Q: The target is the Mg chelatase-related protein C-terminal domain-containing protein from the Microgenomates group.

Target sequence: MTIDELLPRVEYSALLCLNRASEQFAFSYRRYESMLRISYTIASLDQSDIVTKHQLLEALQYREQRI

Starting minibinder: ESIDFRKFNYRDSLEEFIAVVRRLREQLRKASPEEKLELIADFVVAAANGYPEDLYALVRAVLRRLMPNVSDEDVERVYRIVKRYFEEALEEER

Here is the predicted structure of the unmutated complex.
Amino acid sequence: MTIDELLPRVEYSALLCLNRASEQFAFSYRRYESMLRISYTIASLDQSDIVTKHQLLEALQYREQRI
Amino acid sequence: ESIDFRKFNYRDSLEEFIAVVRRLREQLRKASPEEKLELIADFVVAAANGYPEDLYALVRAVLRRLMPNVSDEDVERVYRIVKRYFEEALEEER
Repeated sequence: MTIDELLPRVEYSALLCLNRASEQFAFSYRRYESMLRISYTIASLDQSDIVTKHQLLEALQYREQRI
Repeated sequence: ESIDFRKFNYRDSLEEFIAVVRRLREQLRKASPEEKLELIADFVVAAANGYPEDLYALVRAVLRRLMPNVSDEDVERVYRIVKRYFEEALEEER
């Protein structure tokens, strides 16, 4: 599943948060894709049909804990 | 009956990924504590598509869902298992 296939499954408000973080922290394409993939994994663990804002924010939070 | 999560293609659909998670949860109920960490590490390897920095975020997210009472020590153990797997894979790819 390519990034183009993942994006339609992502809630609009979640995309806004990811794009904002990407601009603030200057994400590479690889890092941007990684955040989407991590949040996609979180959605599967929550049995969710979509990637929500909460799930994406959680992925971003864990990344910050290592920096 | 055991699932080799490394054989699953997690790129097929969210619905298929959700189904794999259900099967993982079933195996975790039967597993010993040490087996649980190994099963979760295998799942993380299959789900991951990044370098160690992104890997920690994935490990934390997965363990919070599958073992909410996990210790910080066990989080680090799972992270190291998965990181070592990717380091060995990178050596093979050269």

A: Every structure and binding outcome here is predicted from a model, not measured.

Q: Do V21Q and Y51W reduce binding to the target?

A: No, predicted binding holds, and the starting design stays as the template. Like Val21, Gln21 rests against the target's Ser44 and Leu45, and it adds hydrogen bonds to them. Trp51 meets target Arg30 more fully than Tyr51. Hydrogen bonds lost at binder Leu14 and Asp54 may offset these gains.

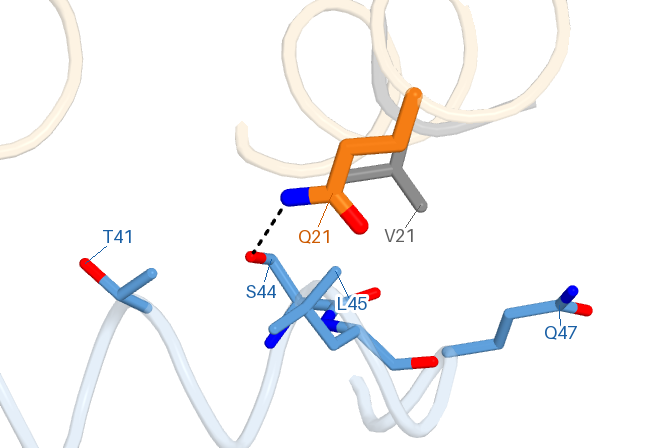
V21Q near target Ser44 and Leu45, with the old side chain gray, the new one orange and target residues blue. In every panel, a dashed line is a polar contact in that particular model; some don't hold up in repeat predictions, and the text doesn't count them.

Q: If we introduce F17L and R65L, should the binder improve?

A: No, expect a steep decline. In the template, Phe17 lies against the target's Tyr40, Thr41 and Ser44, while Arg65 forms salt bridges with its Asp46 and Glu58. Leucine offers neither the ring nor the charge, though the design cannot be placed reliably enough to confirm either cause.

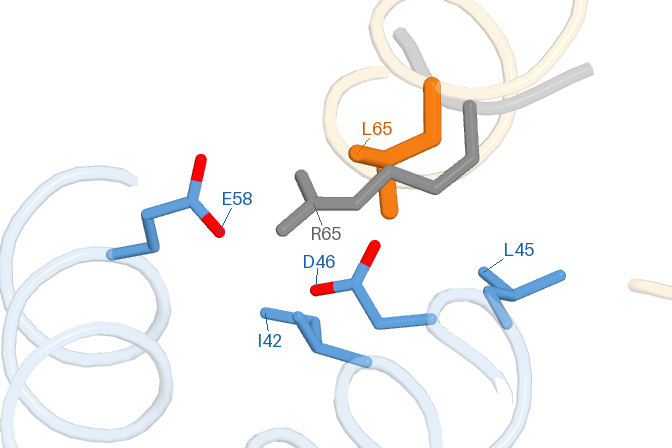
R65L near target Leu45, Asp46 and Glu58.

Q: After R64P and R65E, does the binder attach better?

A: No, it is predicted to attach far less well, with no dependable pose. Both arginines pair with target Glu58 in the template. Glutamate probably repels that acidic patch, and proline may distort the binder's fourth helix.

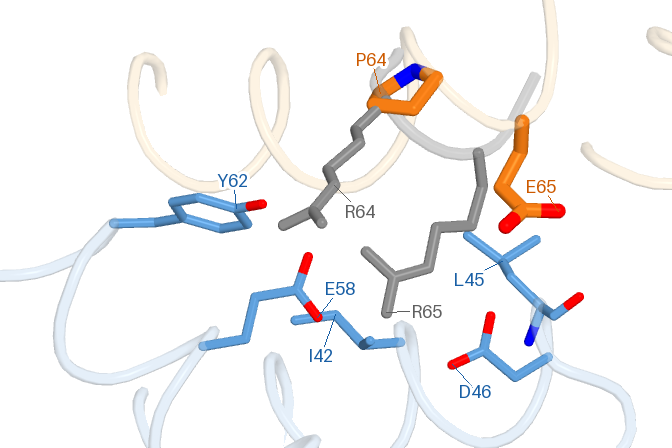
R64P and R65E near target Asp46, Glu58 and Tyr62.

Q: Do L14F, F17Y, A47V and N49H weaken binding?

A: No, modelled binding is about the same, so the template stays. Tyr17 keeps a ring against target Tyr40 and Ser44 and hydrogen-bonds to Thr41. Phe14 still touches Tyr40 but loses Leu14's backbone hydrogen bond to it. Val47, like Ala47, only skims the target, and His49 meets target Arg37 less than Asn49 does. The changes seem to balance.

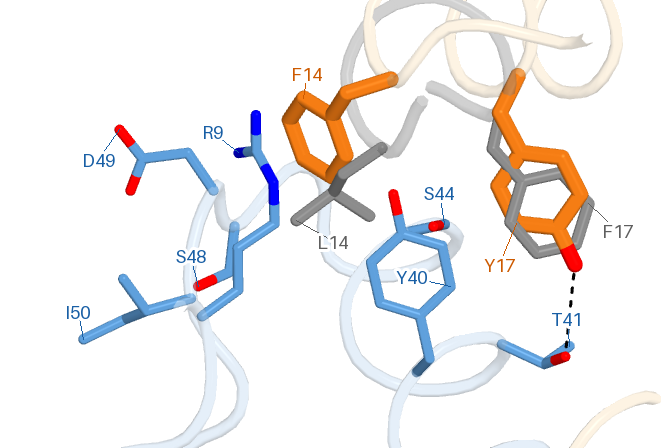
L14F and F17Y near target Tyr40, Thr41 and Ser44.

Q: Should we expect improvement from R22K, Y56L, A57S and L66R?

A: No, expect a large decline. In the template, Arg22 hydrogen-bonds to target Gln47, while Tyr56, Ala57 and Leu66 lean on the target's Arg66, Tyr62 and Leu45, respectively. Burying a charge beside Leu45 may be costly, but the pose is too uncertain to single out an edit.

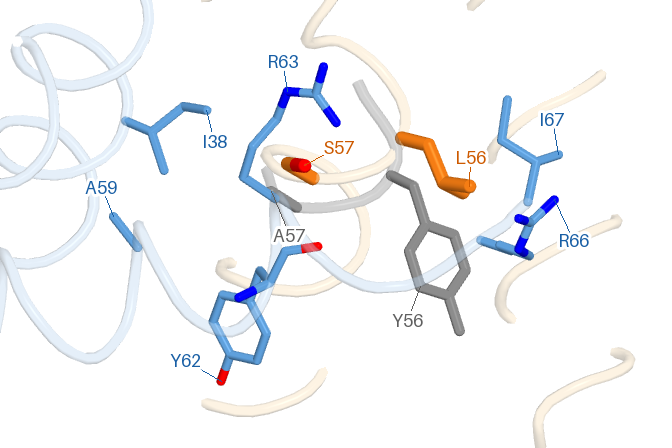
Y56L and A57S near target Tyr62, Arg63 and Arg66.

Q: With R22K and L58R, does the binder hold on better?

A: No, its predicted hold is much weaker, and its position is unclear. Leu58 normally sits against the target's Ile38 and Thr41, a snug spot that probably suits a long, charged arginine poorly. Lys22 could also forfeit the hydrogen bond to target Gln47.

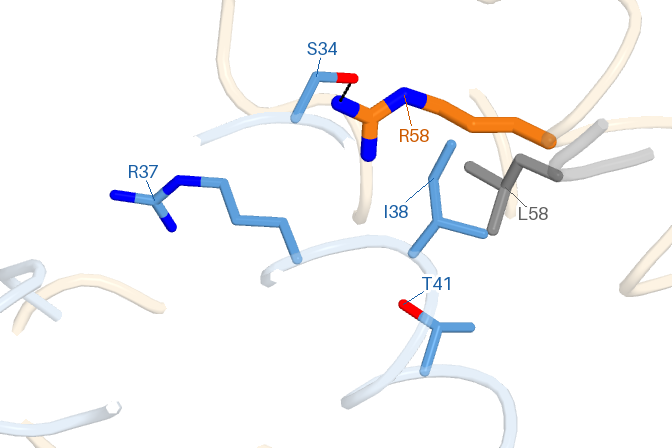
L58R near target Ile38 and Thr41.

Q: Do L58T and R65A reduce binding?

A: Yes, sharply in the prediction, which finds no trustworthy pose. Threonine offers less nonpolar surface than Leu58 to target Ile38, and alanine cannot replace Arg65's salt bridges to target Asp46 and Glu58. Either loss could matter.

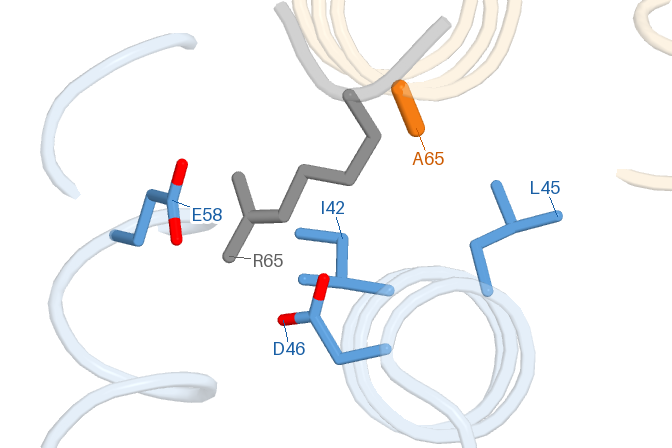
R65A near target Leu45, Asp46 and Glu58.

Q: If we introduce A61N, R64F, R65Y and L66Y, should binding improve?

A: No, expect it to fall steeply, with the placement unresolved. The template's small Ala61 fits against target Ile42 and Tyr62, and Leu66 against Leu45. Larger residues may crowd these spots, while the rings at binder positions 64 and 65 remove the charges facing target Glu58.

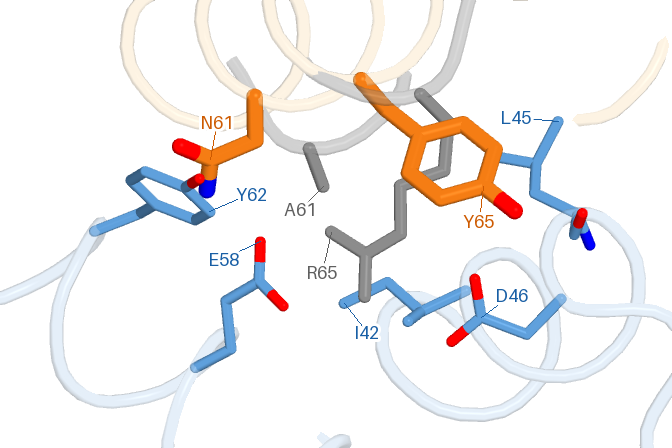
A61N and R65Y near target Ile42, Asp46 and Glu58, with the variant laid onto the earlier design's pose.

Q: After F43M, Y56N, R65W and L66I, does the binder attach better?

A: No, it is predicted to attach less well. Phe43, Arg65 and Leu66 all touch target Leu45 in the template, and Tyr56 touches target Arg66. Reshaping that cluster and losing Arg65's charge are plausible causes, but no reliable pose shows what the replacements do.

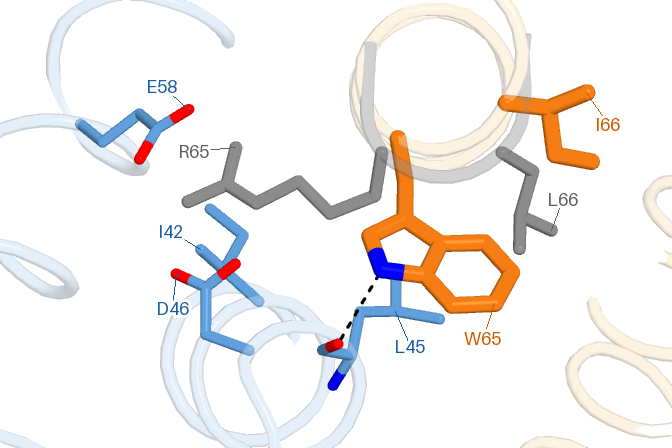
R65W and L66I near target Leu45, Asp46 and Glu58.

Q: Do L14P and R25Y reduce binding?

A: No, they greatly increase predicted binding, and this design becomes the template. Leu14 touches the target's Tyr40, Ser44, Asp49 and Ile50, whereas Pro14 keeps Tyr40 and meets Met1 and Arg9. Binder Asp12 and Phe17 also reach Met1, though Ile18 loses contact with target Ser44 and Gln47. Tyr25 keeps Arg25's hydrogen bond to the backbone of target Leu45 and adds packing against that residue. Proline often suits the start of a helix and may steady the second one here, but the edits' shares cannot be separated.

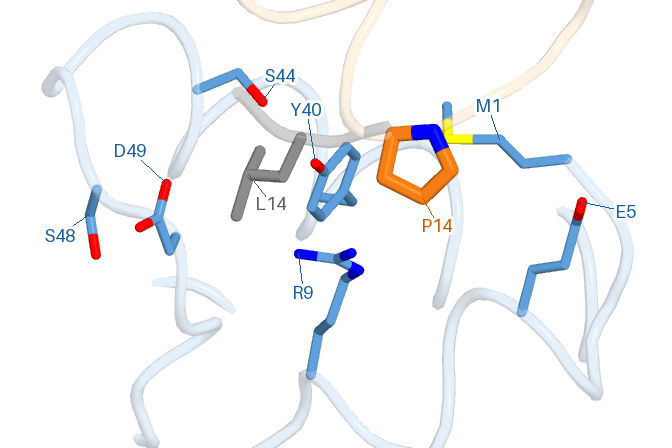
L14P near target Met1, Arg9 and Tyr40.

Q: Should F43A, P52L, R60P and A61Y improve the new template?

A: No, expect a large drop and no settled pose. Ala43 gives up the ring that covers target Thr41 and Leu45. Proline replaces Arg60, which lies against target Tyr62, and may bend the helix, while Tyr61 may be too bulky beside target Ile42. Pro52 has little target contact to lose.

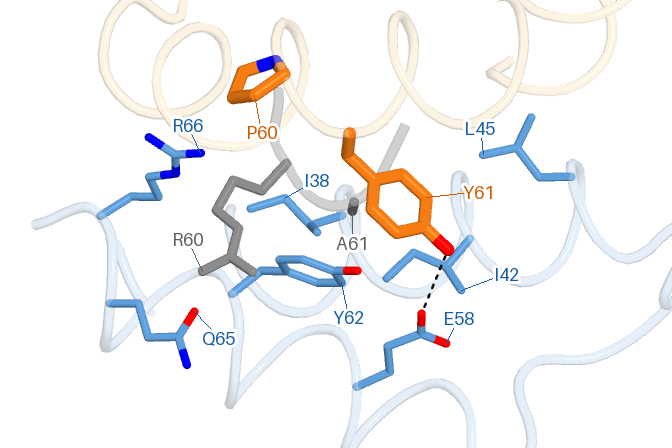
R60P and A61Y near target Ile42 and Tyr62.

Q: After Y10A, F17H, N49L and Y51Q, is attachment better?

A: No, modelled attachment is weaker. His17 hydrogen-bonds to target Tyr40 but loses Phe17's contacts with Met1, Thr41 and Ser44. Gln51 loses Tyr51's backbone hydrogen bond to target Arg30, while Ala10 and Leu49 make much the same contacts as their predecessors. Binder Asp12 and Pro14 also leave Met1, and new packing by binder Phe8 apparently does not compensate.

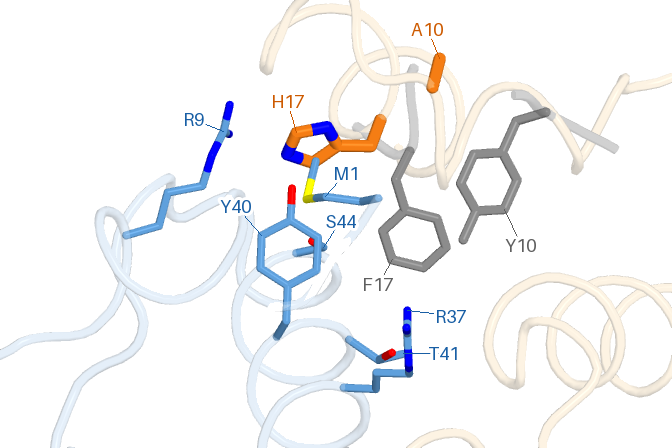
Y10A and F17H near target Met1, Tyr40 and Thr41.

Q: Do I18Q, K30G, Y56D and V62A reduce binding?

A: No, predicted binding increases, and these edits carry forward into the template. Where Ile18 only brushes the target, Gln18 lies against its Tyr40 and hydrogen-bonds to that residue and the Ser48 backbone. Asp56 gives up Tyr56's contact with target Arg66, Ala62 draws back from Leu45, and binder position 30 has no lasting contact either way. Binder Glu53 and Asp54 trade salt bridges with target Arg31 for ones with Arg30 and Arg37, respectively. Gln18 may well contribute, but no design isolates it.

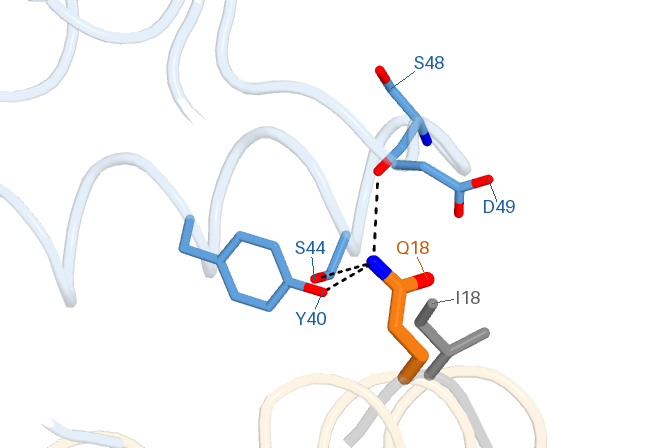
I18Q near target Tyr40 and Ser48.

Q: If we introduce Q18H, F43L, R60Y and R65L, should we expect a gain?

A: No, expect a steep decline, without a credible pose. Histidine may not reproduce Gln18's hydrogen bonds, and Leu65 cannot pair with target Asp46 and Glu58. The other edits alter packing against target Thr41, Leu45 and Tyr62, so the cause remains open.

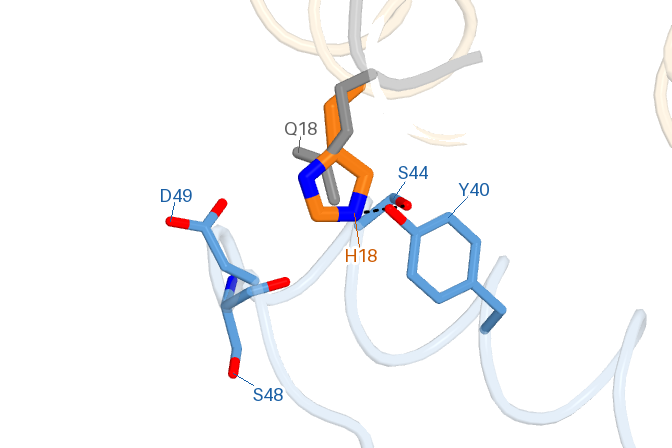
Q18H near target Tyr40 and Ser48.

Q: With A47P, Y51M, E53D and R60N, does the binder attach better?

A: No, it is predicted to attach far less well. Met51 keeps target Arg30 but loses Tyr51's contact with Arg37. The shorter Asp53 lacks Glu53's salt bridge to Arg30, and binder Asp54 loses its bridge to Arg37, suggesting a looser grip on this basic patch. Asn60 still touches target Tyr62. Pro47, like Ala47, grazes target Thr41, but may strain the third helix.

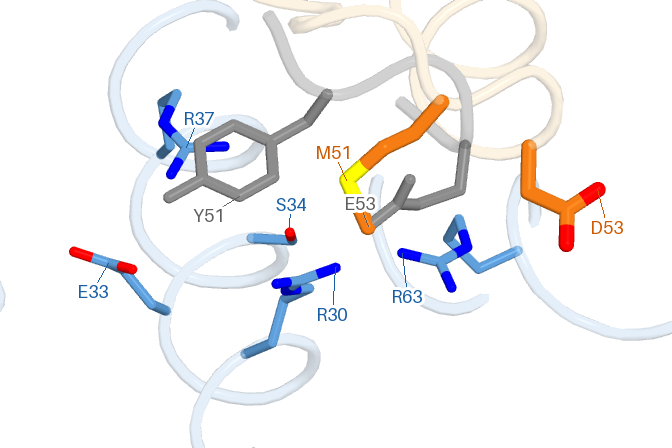
Y51M and E53D near target Arg30, Arg37 and Arg63.

Q: Do Y51I and R65H reduce binding?

A: Yes, predicted binding falls greatly. His65 still reaches target Asp46 and Glu58, but hydrogen bonds replace Arg65's salt bridges, probably because histidine is mostly uncharged. Ile51 only skims target Arg30 and Arg37, which Tyr51 lies against. Binder Glu53 and Asp54 lose their bridges to those arginines, and new pairings elsewhere do not seem to make up for it.

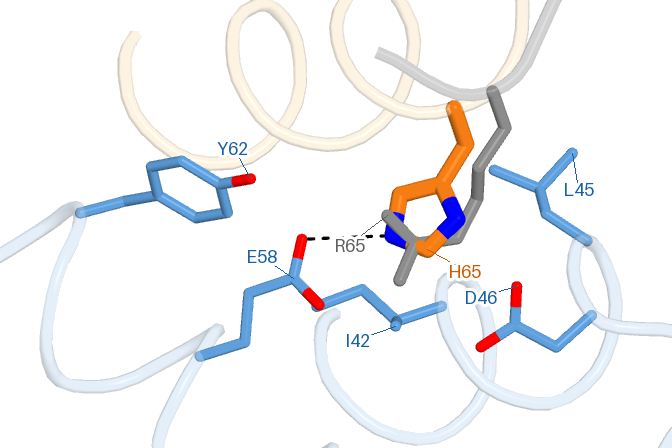
R65H near target Asp46 and Glu58.

Q: Should we expect improvement from P14T, Q18A, F43Y and A57L?

A: No, expect a large decline. Ala18 loses all of Gln18's steady contacts, and Thr14 lacks Pro14's contact with target Glu5 and backbone hydrogen bond to Tyr40. Tyr43 keeps target Leu45 but loses Thr41. Leu57 adds contact with target Ala59, yet neighboring binder Leu58 leaves Ile38, perhaps through crowding. Binder Glu15 also loses its salt bridge to target Arg9.

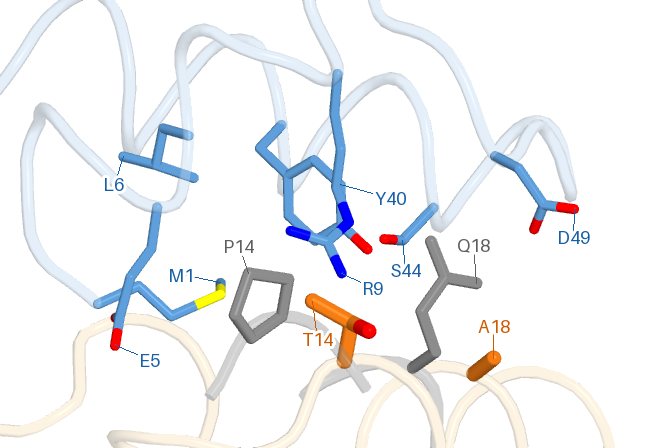
P14T and Q18A near target Glu5, Arg9 and Tyr40.

Q: Which design is best overall?

A: The one carrying L14P, I18Q, R25Y, K30G, Y56D and V62A. It is predicted to bind far better than the start, with a confidently modelled interface.

Final sequence: ESIDFRKFNYRDSPEEFQAVVRRLYEQLRGASPEEKLELIADFVVAAANGYPEDLDALVRAALRRLMPNVSDEDVERVYRIVKRYFEEALEEER

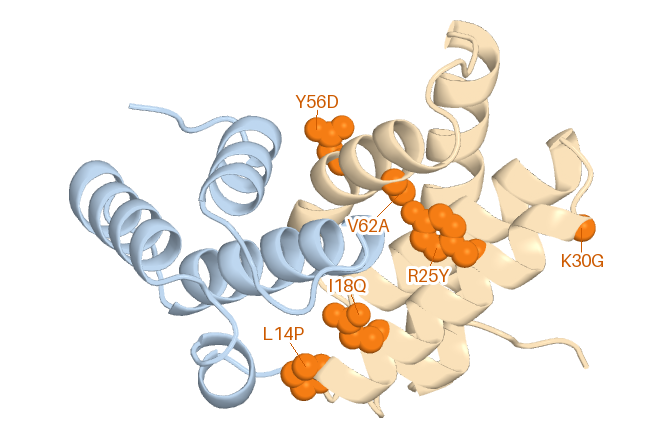
The final complex, with the target pale blue, the binder pale orange and side chains that differ from the start as orange spheres.

Q: What does this target want from a binder?

A: The predictions favor a nonpolar center with matched charges around it, though edits always come in groups, so individual preferences are inferences. At the center, binder Val21, Phe43, Leu58 and Leu66 cover the target's Ile38, Thr41, Ser44 and Leu45, while small alanines at 57 and 61 fit against Ile38 and Ile42.

Along the second helix, the models favor Pro14 near target Met1 and Arg9, a large aromatic ring at 17, Gln18 for hydrogen bonds to Tyr40 and Ser48, and Tyr25 at the Leu45 backbone.

Around the edges, they favor binder Arg64 and Arg65 facing the target's acidic Asp46 and Glu58, and an aromatic ring at 51 plus Glu53 and Asp54 facing its basic Arg30 and Arg37.

They argue against replacing Arg65, since every design that does so declines. They also disfavor charged or polar residues at 58, bulk at 57 or 61, and prolines within the third and fourth helices.